The target is an ASCH domain-containing protein from the Terrabacteria group.

Target sequence: MSAAPLPEGDWIRGISVQQPHATCIVTGAKGIENRPRPWSWRGWMLLHAGQRIDRPALRVPLIARTIRGRELTTGAVIGIARLVDCHRDPEGSEPCTPWAQVGTWHLVLQDVQELPLPVPAAGQLGPWKPTEGLLERVFQQLPAFRP

Starting minibinder sequence: MSLREFMKEKFGKDWVKAGAELLEMITAEADEKELIAYFRSKGLSDKDYKLFAEKFQEARNTGNKN

This is the structural model for those sequences.
Amino acid sequence: MSAAPLPEGDWIRGISVQQPHATCIVTGAKGIENRPRPWSWRGWMLLHAGQRIDRPALRVPLIARTIRGRELTTGAVIGIARLVDCHRDPEGSEPCTPWAQVGTWHLVLQDVQELPLPVPAAGQLGPWKPTEGLLERVFQQLPAFRP
Amino acid sequence: MSLREFMKEKFGKDWVKAGAELLEMITAEADEKELIAYFRSKGLSDKDYKLFAEKFQEARNTGNKN
Repeated sequence: MSAAPLPEGDWIRGISVQQPHATCIVTGAKGIENRPRPWSWRGWMLLHAGQRIDRPALRVPLIARTIRGRELTTGAVIGIARLVDCHRDPEGSEPCTPWAQVGTWHLVLQDVQELPLPVPAAGQLGPWKPTEGLLERVFQQLPAFRP
Repeated sequence: MSLREFMKEKFGKDWVKAGAELLEMITAEADEKELIAYFRSKGLSDKDYKLFAEKFQEARNTGNKN
């Protein structure tokens, strides 16, 4: 896949993820996000932790170990990542990672960075357009990402 | 001690809200006196503000080293 330049003004999107999965991603341990449908958009994402917690996931040993000692911030952008691919494992194959859910589409994430300070924000379905204010608060903490 | 750990220590359960308020002030180019006044309003010292400022800059510098 050859890299095309991102559309001007569309290089970054917010993506909402339930806790504890958002924390697992921002630590760098969880390199994919599971979704019921494929995504065609690629680019940088603001990792937004939604308000709702996936409570059954809190009891999964891999997740529990990963989040130990960490807060489960909700309703806020907690990091950034680069969405580089979207795939589903071939039927009958081993999962691509212990984090993969069988039969789901896997948003492949790279270059994850946790924000020093969470930035409160509302979430939305799908990749969503961040406000200028939200982006500015992120760039104040991560000036290298300022375009 | 990281900026996040510092914030939790100094602001407790309110640390996310305090961080958001400080970021808003910084983004609006609040001067040092305004930031010091914020810390005093929370019962914190000028030394606490200075440590925050150091840790905030350290966090920004670390994020630039990718």

All structures and binding outcomes here are computational predictions, and none has been measured.

Problem: Is binding preserved with serine in place of the binder's Thr27?

Solution: No, it is predicted to be reduced. Thr27, in the second helix, rests against the target's Glu136, while serine only grazes Glu136, Arg137 and Gln140. Binder Ile26 picks up Gln140, but the missing methyl group probably leaves this spot underfilled. The starting sequence remains the working design.

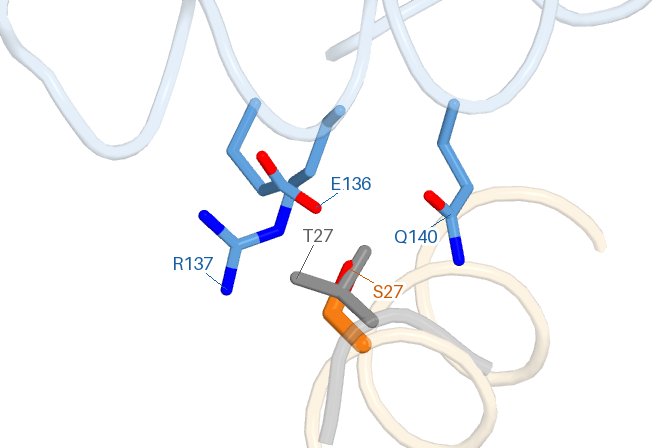
Serine in place of Thr27 near the target's Glu136, Arg137 and Gln140, with the old side chain gray, the new one orange and target residues blue. These views use one predicted model apiece and draw its polar contacts as dashes; some don't hold up in repeat predictions, and the text doesn't count them.

Problem: How would binding shift if the binder took on valine in place of Trp15 and tyrosine in place of Glu24?

Solution: It would likely weaken. Both sit in the second helix. Trp15 lies against the target's Glu71 and Pro118, whereas valine scarcely reaches Glu71, and binder Arg4 loses its salt bridge to that glutamate. Position 24 only brushes the target's Arg137 either way. Losing the large ring is the likelier cause, though the changes come together.

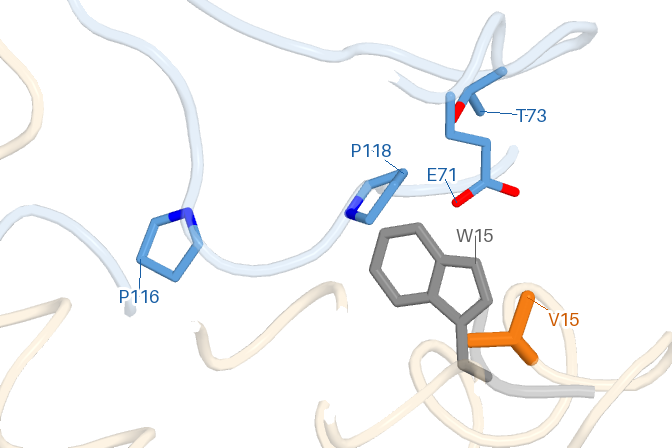
Valine in place of Trp15, with the target's Glu71, Thr73, Pro116 and Pro118.

Problem: Is the variant with methionine in place of Leu23 predicted to be the better binder?

Solution: No, it is predicted to be worse. Leu23, in the second helix, nestles against the target's Leu117 and Gln141, and methionine keeps only Gln141. Binder Phe56 also leaves Leu117, while Met7 gains it. Branched leucine may fit here more snugly than a flexible, unbranched chain.

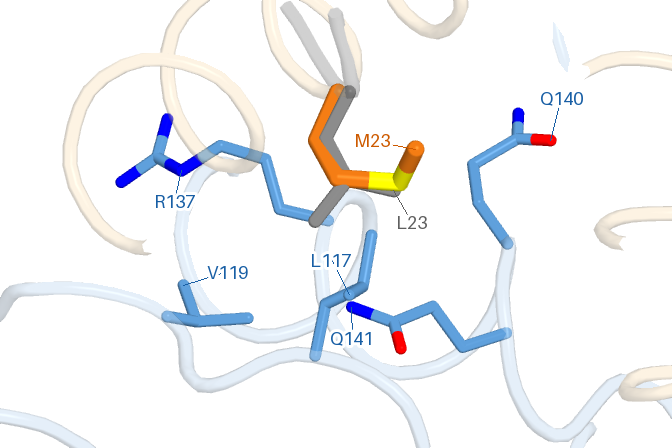
Methionine in place of Leu23, with the target's Leu117, Arg137 and Gln141.

Problem: If asparagine in place of Arg4 and isoleucine in place of Val16 were the only differences from the working design, would binding remain the same?

Solution: No, it would be expected to decrease. From the first helix, Arg4 forms salt bridges with the target's Glu71 and Glu114 and a hydrogen bond to the Leu115 backbone. Short, neutral asparagine makes none of these. Isoleucine, in the second helix, keeps valine's contact with the target's Pro118 and adds Thr73, so the lost arginine is the more plausible cause.

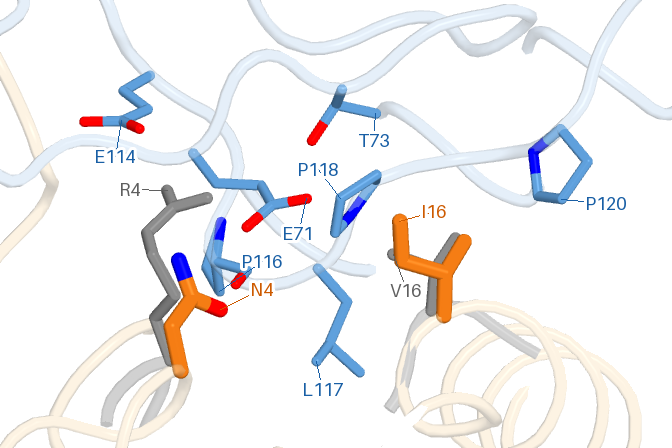
Asparagine in place of Arg4 and isoleucine in place of Val16, with the target's Glu71, Thr73, Glu114 and Pro118.

Problem: What happens to affinity when histidine is introduced in place of Arg60?

Solution: Predicted affinity falls sharply. Arg60, in the fourth helix, hydrogen-bonds to the backbone of the target's Gln140 and lies along Gln141 and Pro143. Histidine keeps only Pro143, and binder Thr27 and Asn64 lose contacts too. A compact, mostly neutral ring seems a poor substitute for arginine's long, charged side chain.

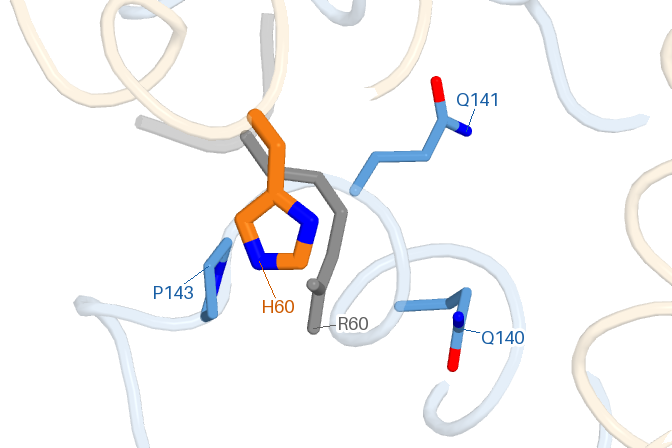
Histidine in place of Arg60, with the target's Gln140, Gln141 and Pro143.

Problem: What is the binding outcome of lysine in place of Leu23 and threonine in place of Arg60?

Solution: Predicted binding is severely impaired. No reliable bound arrangement emerges, so the new contacts are unknown. Lysine brings a charge to a position that lay against the target's Leu117, and threonine is probably too short to reach the Gln140 backbone. Either could contribute.

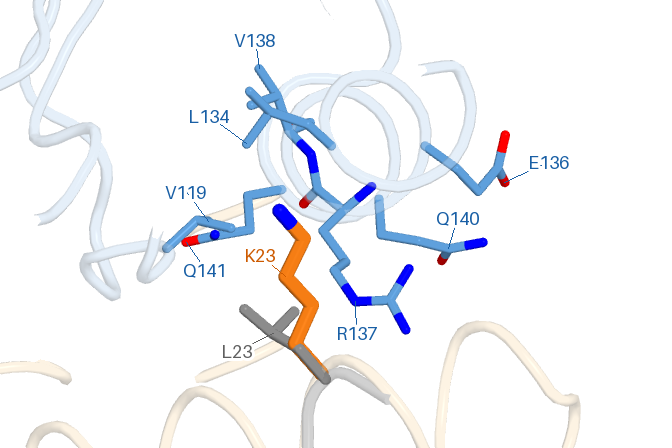
Lysine in place of Leu23, laid onto the earlier design's pose, with the target's Val119, Arg137 and Gln141.

Problem: Is binding preserved with phenylalanine in place of Trp15?

Solution: No, it is predicted to be reduced. Phenylalanine still meets the target's Glu71 and Pro118, and binder Leu3 adds a contact with Pro116, so the contacts do not explain the drop. Tryptophan's broader ring may simply cover the patch better.

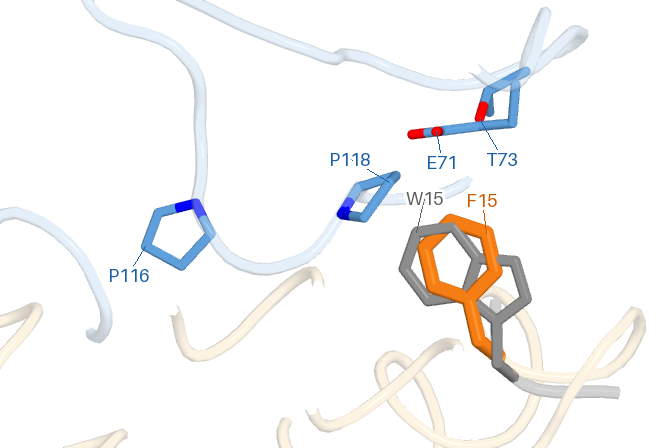
Phenylalanine in place of Trp15, with the target's Glu71 and Pro118.

Problem: How would binding shift with tyrosine in place of Leu23 and tyrosine in place of Gly63?

Solution: It would likely weaken greatly, and the complex cannot be modelled with confidence. A bulky ring may not fit where leucine meets the target's Leu117 and Gln141. Gly63, in the binder's closing loop, only skims the target's Gln113, Leu142 and Ala144, but a large residue there could disturb the loop. The two effects cannot be separated.

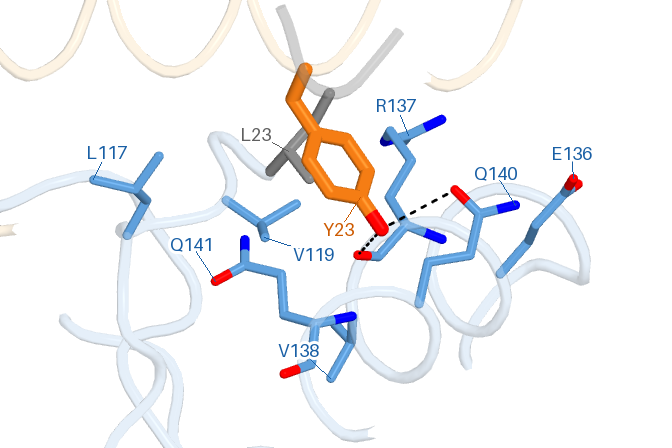
Tyrosine in place of Leu23, with the target's Leu117, Arg137 and Gln141.

Problem: Is the variant with phenylalanine in place of Trp15 and glutamate in place of Ala20 predicted to be the better binder?

Solution: No, it is predicted to be much worse. Phenylalanine retains the target's Glu71 and Pro118, and glutamate, in the second helix, touches Pro120 as alanine did. Binder Phe56 loses Leu117 and Asn64 loses Pro143. Phenylalanine alone costs less, which suggests that glutamate adds to the loss, perhaps by pressing a charge against nonpolar proline.

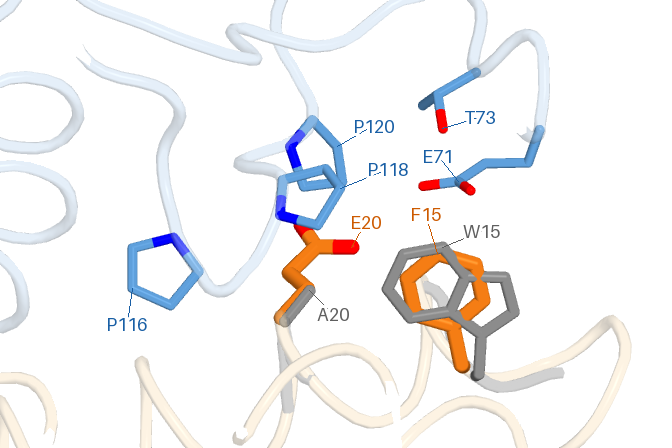
Phenylalanine in place of Trp15 and glutamate in place of Ala20, with the target's Glu71, Pro118 and Pro120.

Problem: If leucine in place of Phe56 and alanine in place of Arg60 were the only differences, would binding remain the same?

Solution: No, it would be expected to decrease greatly. Both changes shrink side chains on the fourth helix. Phe56 leans on the target's Leu117, while leucine finds no lasting contact. Alanine retains Pro143 but gives up Gln141 and the hydrogen bond to Gln140. Both losses may matter.

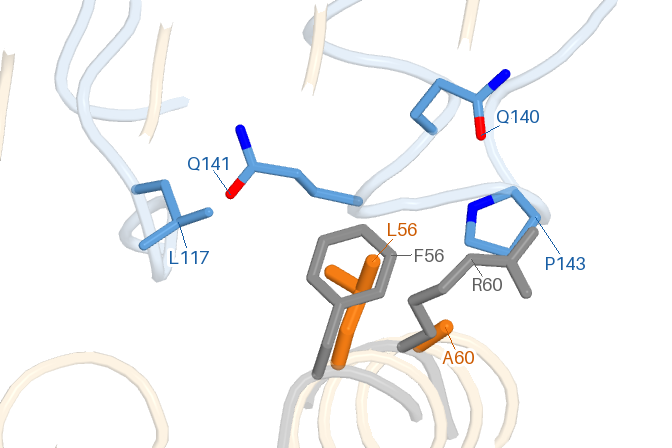
Alanine in place of Arg60 and leucine in place of Phe56, with the target's Leu117, Gln140, Gln141 and Pro143.

Problem: What happens to affinity with alanine in place of Glu24 and proline in place of Gly63?

Solution: Predicted affinity rises, and this variant becomes the working design. Like the residues they replace, both lie at the fringe, alanine near the target's Arg137 and proline near Gln113 and Leu142. The binder's tail rearranges: Asn64 leaves Pro143 and Ala144, and Asn66 meets the target's Thr27. Proline may stiffen the loop and alanine may steady the helix, but neither can be credited alone.

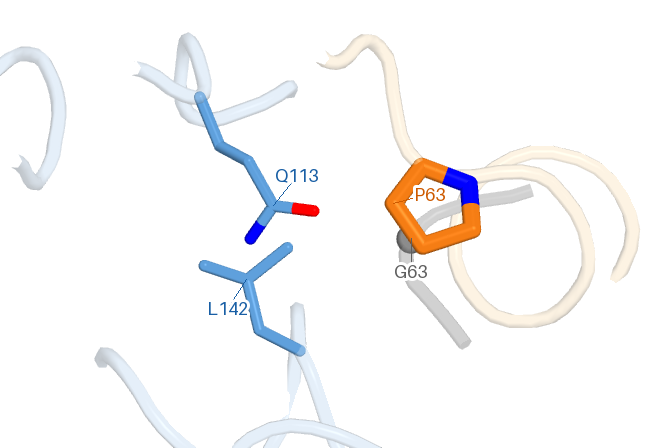
Proline in place of Gly63, with the target's Gln113 and Leu142.

Problem: What is the binding outcome of serine in place of Ala20 and proline in place of Leu23?

Solution: Predicted binding is impaired. Serine keeps alanine's contact with the target's Pro120. Leu23 now sits against Arg137 and Gln141, whereas proline only brushes Leu117, Gln140 and Gln141, and binder Thr27 loses Glu136. Proline tends to distort helices, making it the likelier cause, though serine may contribute.

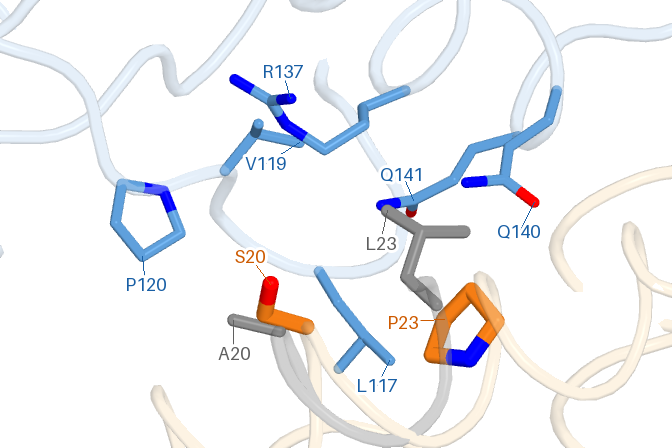
Proline in place of Leu23 and serine in place of Ala20, with the target's Pro120, Arg137 and Gln141.

Problem: Is binding preserved with lysine in place of Glu32 and glutamine in place of Lys65?

Solution: Yes, it is predicted to be essentially preserved. Position 32, in the third helix, has no lasting contact with the target either way. In the tail, glutamine trades lysine's contact with the target's Gln113 for glancing ones with Val112, Gln113 and Glu114. Both positions appear tolerant, but the working design stays unchanged.

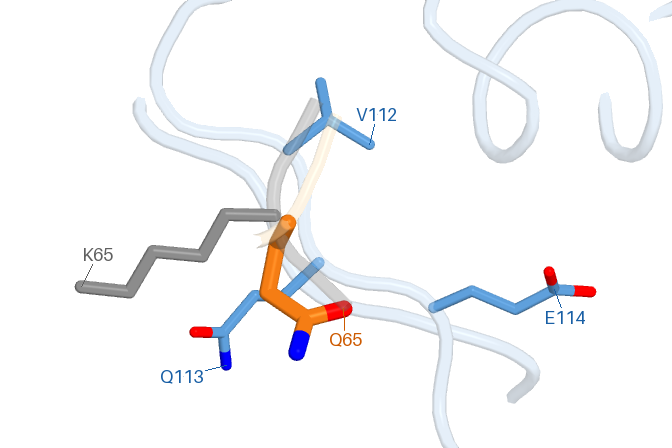
Glutamine in place of Lys65, with the target's Val112, Gln113 and Glu114.

Problem: How would binding shift if the binder took on tyrosine in place of Trp15?

Solution: It would likely weaken. Tyrosine keeps contact with the target's Glu71 and Pro118 and adds a hydrogen bond to Glu71, but binder Arg4 loses its salt bridge to that residue. The hydroxyl may compete with the arginine. Since phenylalanine also falls short, ring size probably matters too.

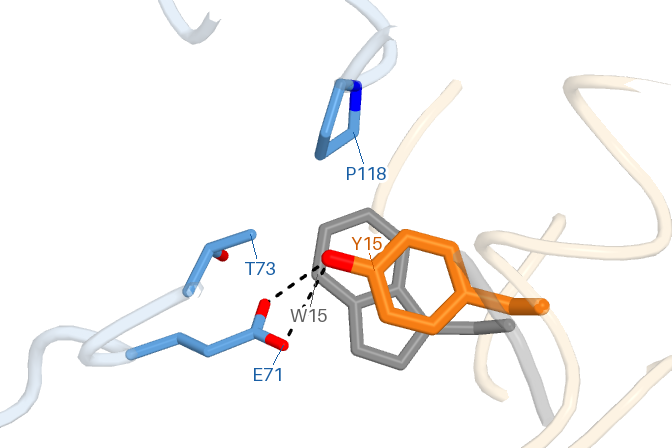
Tyrosine in place of Trp15, with the target's Glu71, Thr73 and Pro118.

Problem: Is the variant with lysine in place of Pro63 predicted to be the better binder?

Solution: No, it is predicted to be worse. Proline lightly touches the target's Gln113 and Leu142, lysine makes no sustained contact, and binder Asn66 lets go of the target's Thr27. This fits the idea that proline's rigidity positions the tail.

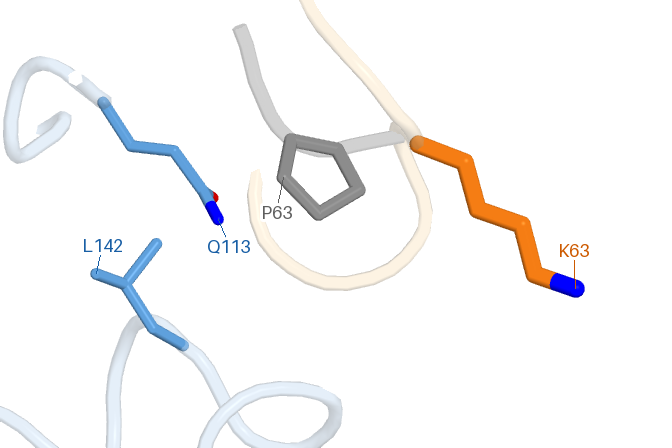
Lysine in place of Pro63, with the target's Gln113 and Leu142.

Problem: If valine in place of the binder's Thr27 were the only difference, would binding remain the same?

Solution: No, it would be expected to increase, and the change joins the working design. Threonine rests on the target's Glu136, while valine also engages Arg137 and Gln140. Binder Leu3 gains Pro116 and Phe56 gains Gln141. Valine swaps a hydroxyl for a methyl, which probably suits the carbon stems of these polar residues. The drop with serine points the same way.

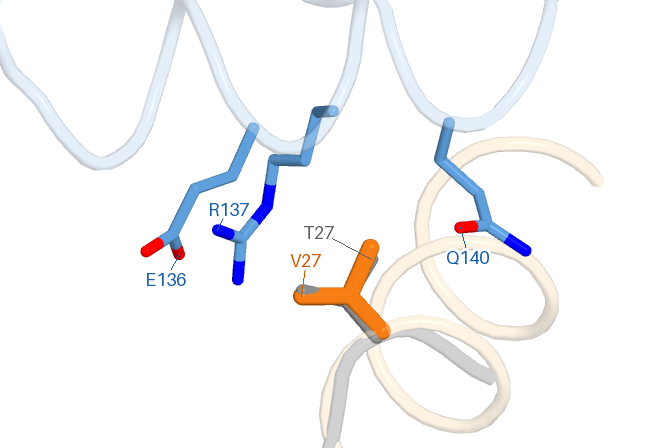
Valine in place of Thr27, with the target's Glu136, Arg137 and Gln140.

Problem: What happens to affinity when histidine is introduced in place of Arg60 in this updated working design?

Solution: Predicted affinity falls sharply again. This time histidine keeps the hydrogen bond to the target's Gln140 and the contacts with Gln141 and Pro143, so its own contacts do not explain the loss. However, binder Phe56 leaves Gln141 and Asn64 loses its hydrogen bonds to Glu114. Arginine may help seat the surrounding helix and tail.

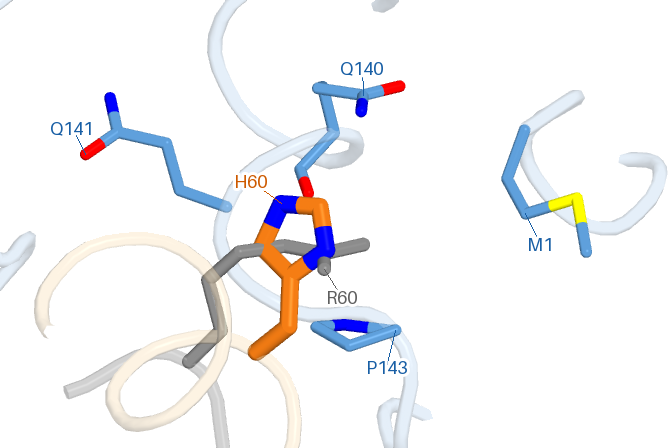
Histidine in place of Arg60, with the target's Met1, Gln140, Gln141 and Pro143.

Problem: What is the binding outcome of glutamate in place of Arg4 and alanine in place of Val27?

Solution: Predicted binding is severely impaired. Glutamate forfeits arginine's salt bridges to the target's Glu71 and Glu114 and its hydrogen bond to Leu115, and sets a negative charge beside Glu114. Alanine hardly reaches Glu136, Arg137 and Gln140. Repulsion and poorer packing probably both contribute.

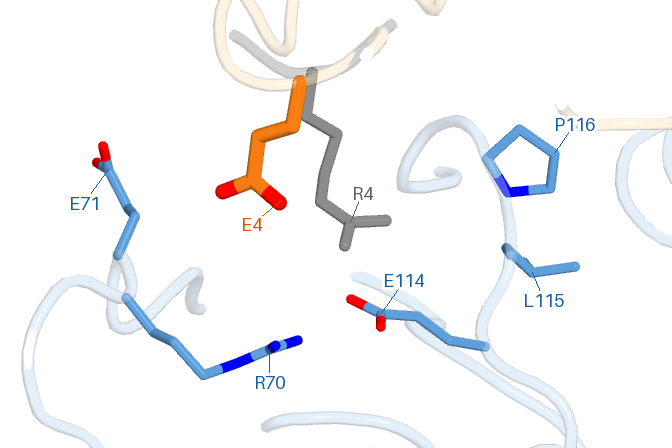
Glutamate in place of Arg4, with the target's Arg70, Glu71, Glu114 and Leu115.

The best design overall carries alanine in place of Glu24, valine in place of Thr27 and proline in place of Gly63. It is predicted to bind far better than the starting design, with a confidently modelled interface.

Final sequence: MSLREFMKEKFGKDWVKAGAELLAMIVAEADEKELIAYFRSKGLSDKDYKLFAEKFQEARNTPNKN

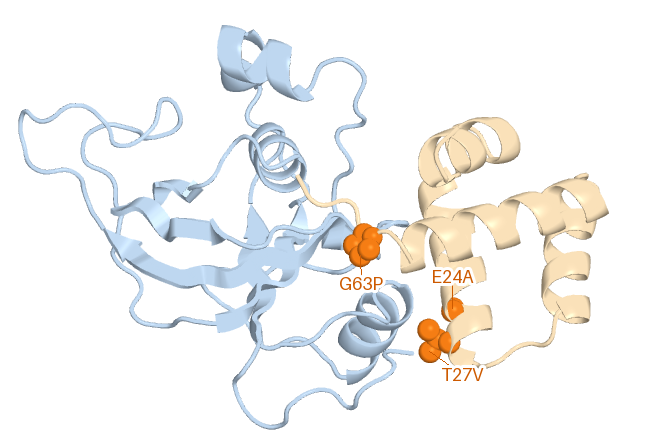
The whole final complex, with the target pale blue, the binder pale orange and side chains that differ from the start as orange spheres.

Against this target, the predictions favor arginine at binder position 4, pairing with the target's Glu71 and Glu114 despite the like charge of Arg70 nearby, with binder Lys8 also meeting Glu71. The target's proline-rich loop from Pro116 to Pro120 suits nonpolar side chains, supplied by binder Leu3, Trp15, Val16, Ala20, Phe56 and Ala59. Against the target's helix from Glu136 to Gln141, the predictions favor binder Leu23 and Val27 for packing and Arg60 to reach the Gln140 backbone. Proline at binder position 63 appears to position the tail, while positions 32 and 65 seem open to change.

The predictions argue against smaller side chains at binder position 15, serine at 27, methionine at 23, lysine at 63 and, especially, histidine at 60. With less certainty, because these changes come in pairs, they also disfavor a neutral or acidic residue at 4, an acid at 20, and a charge, ring or proline at 23.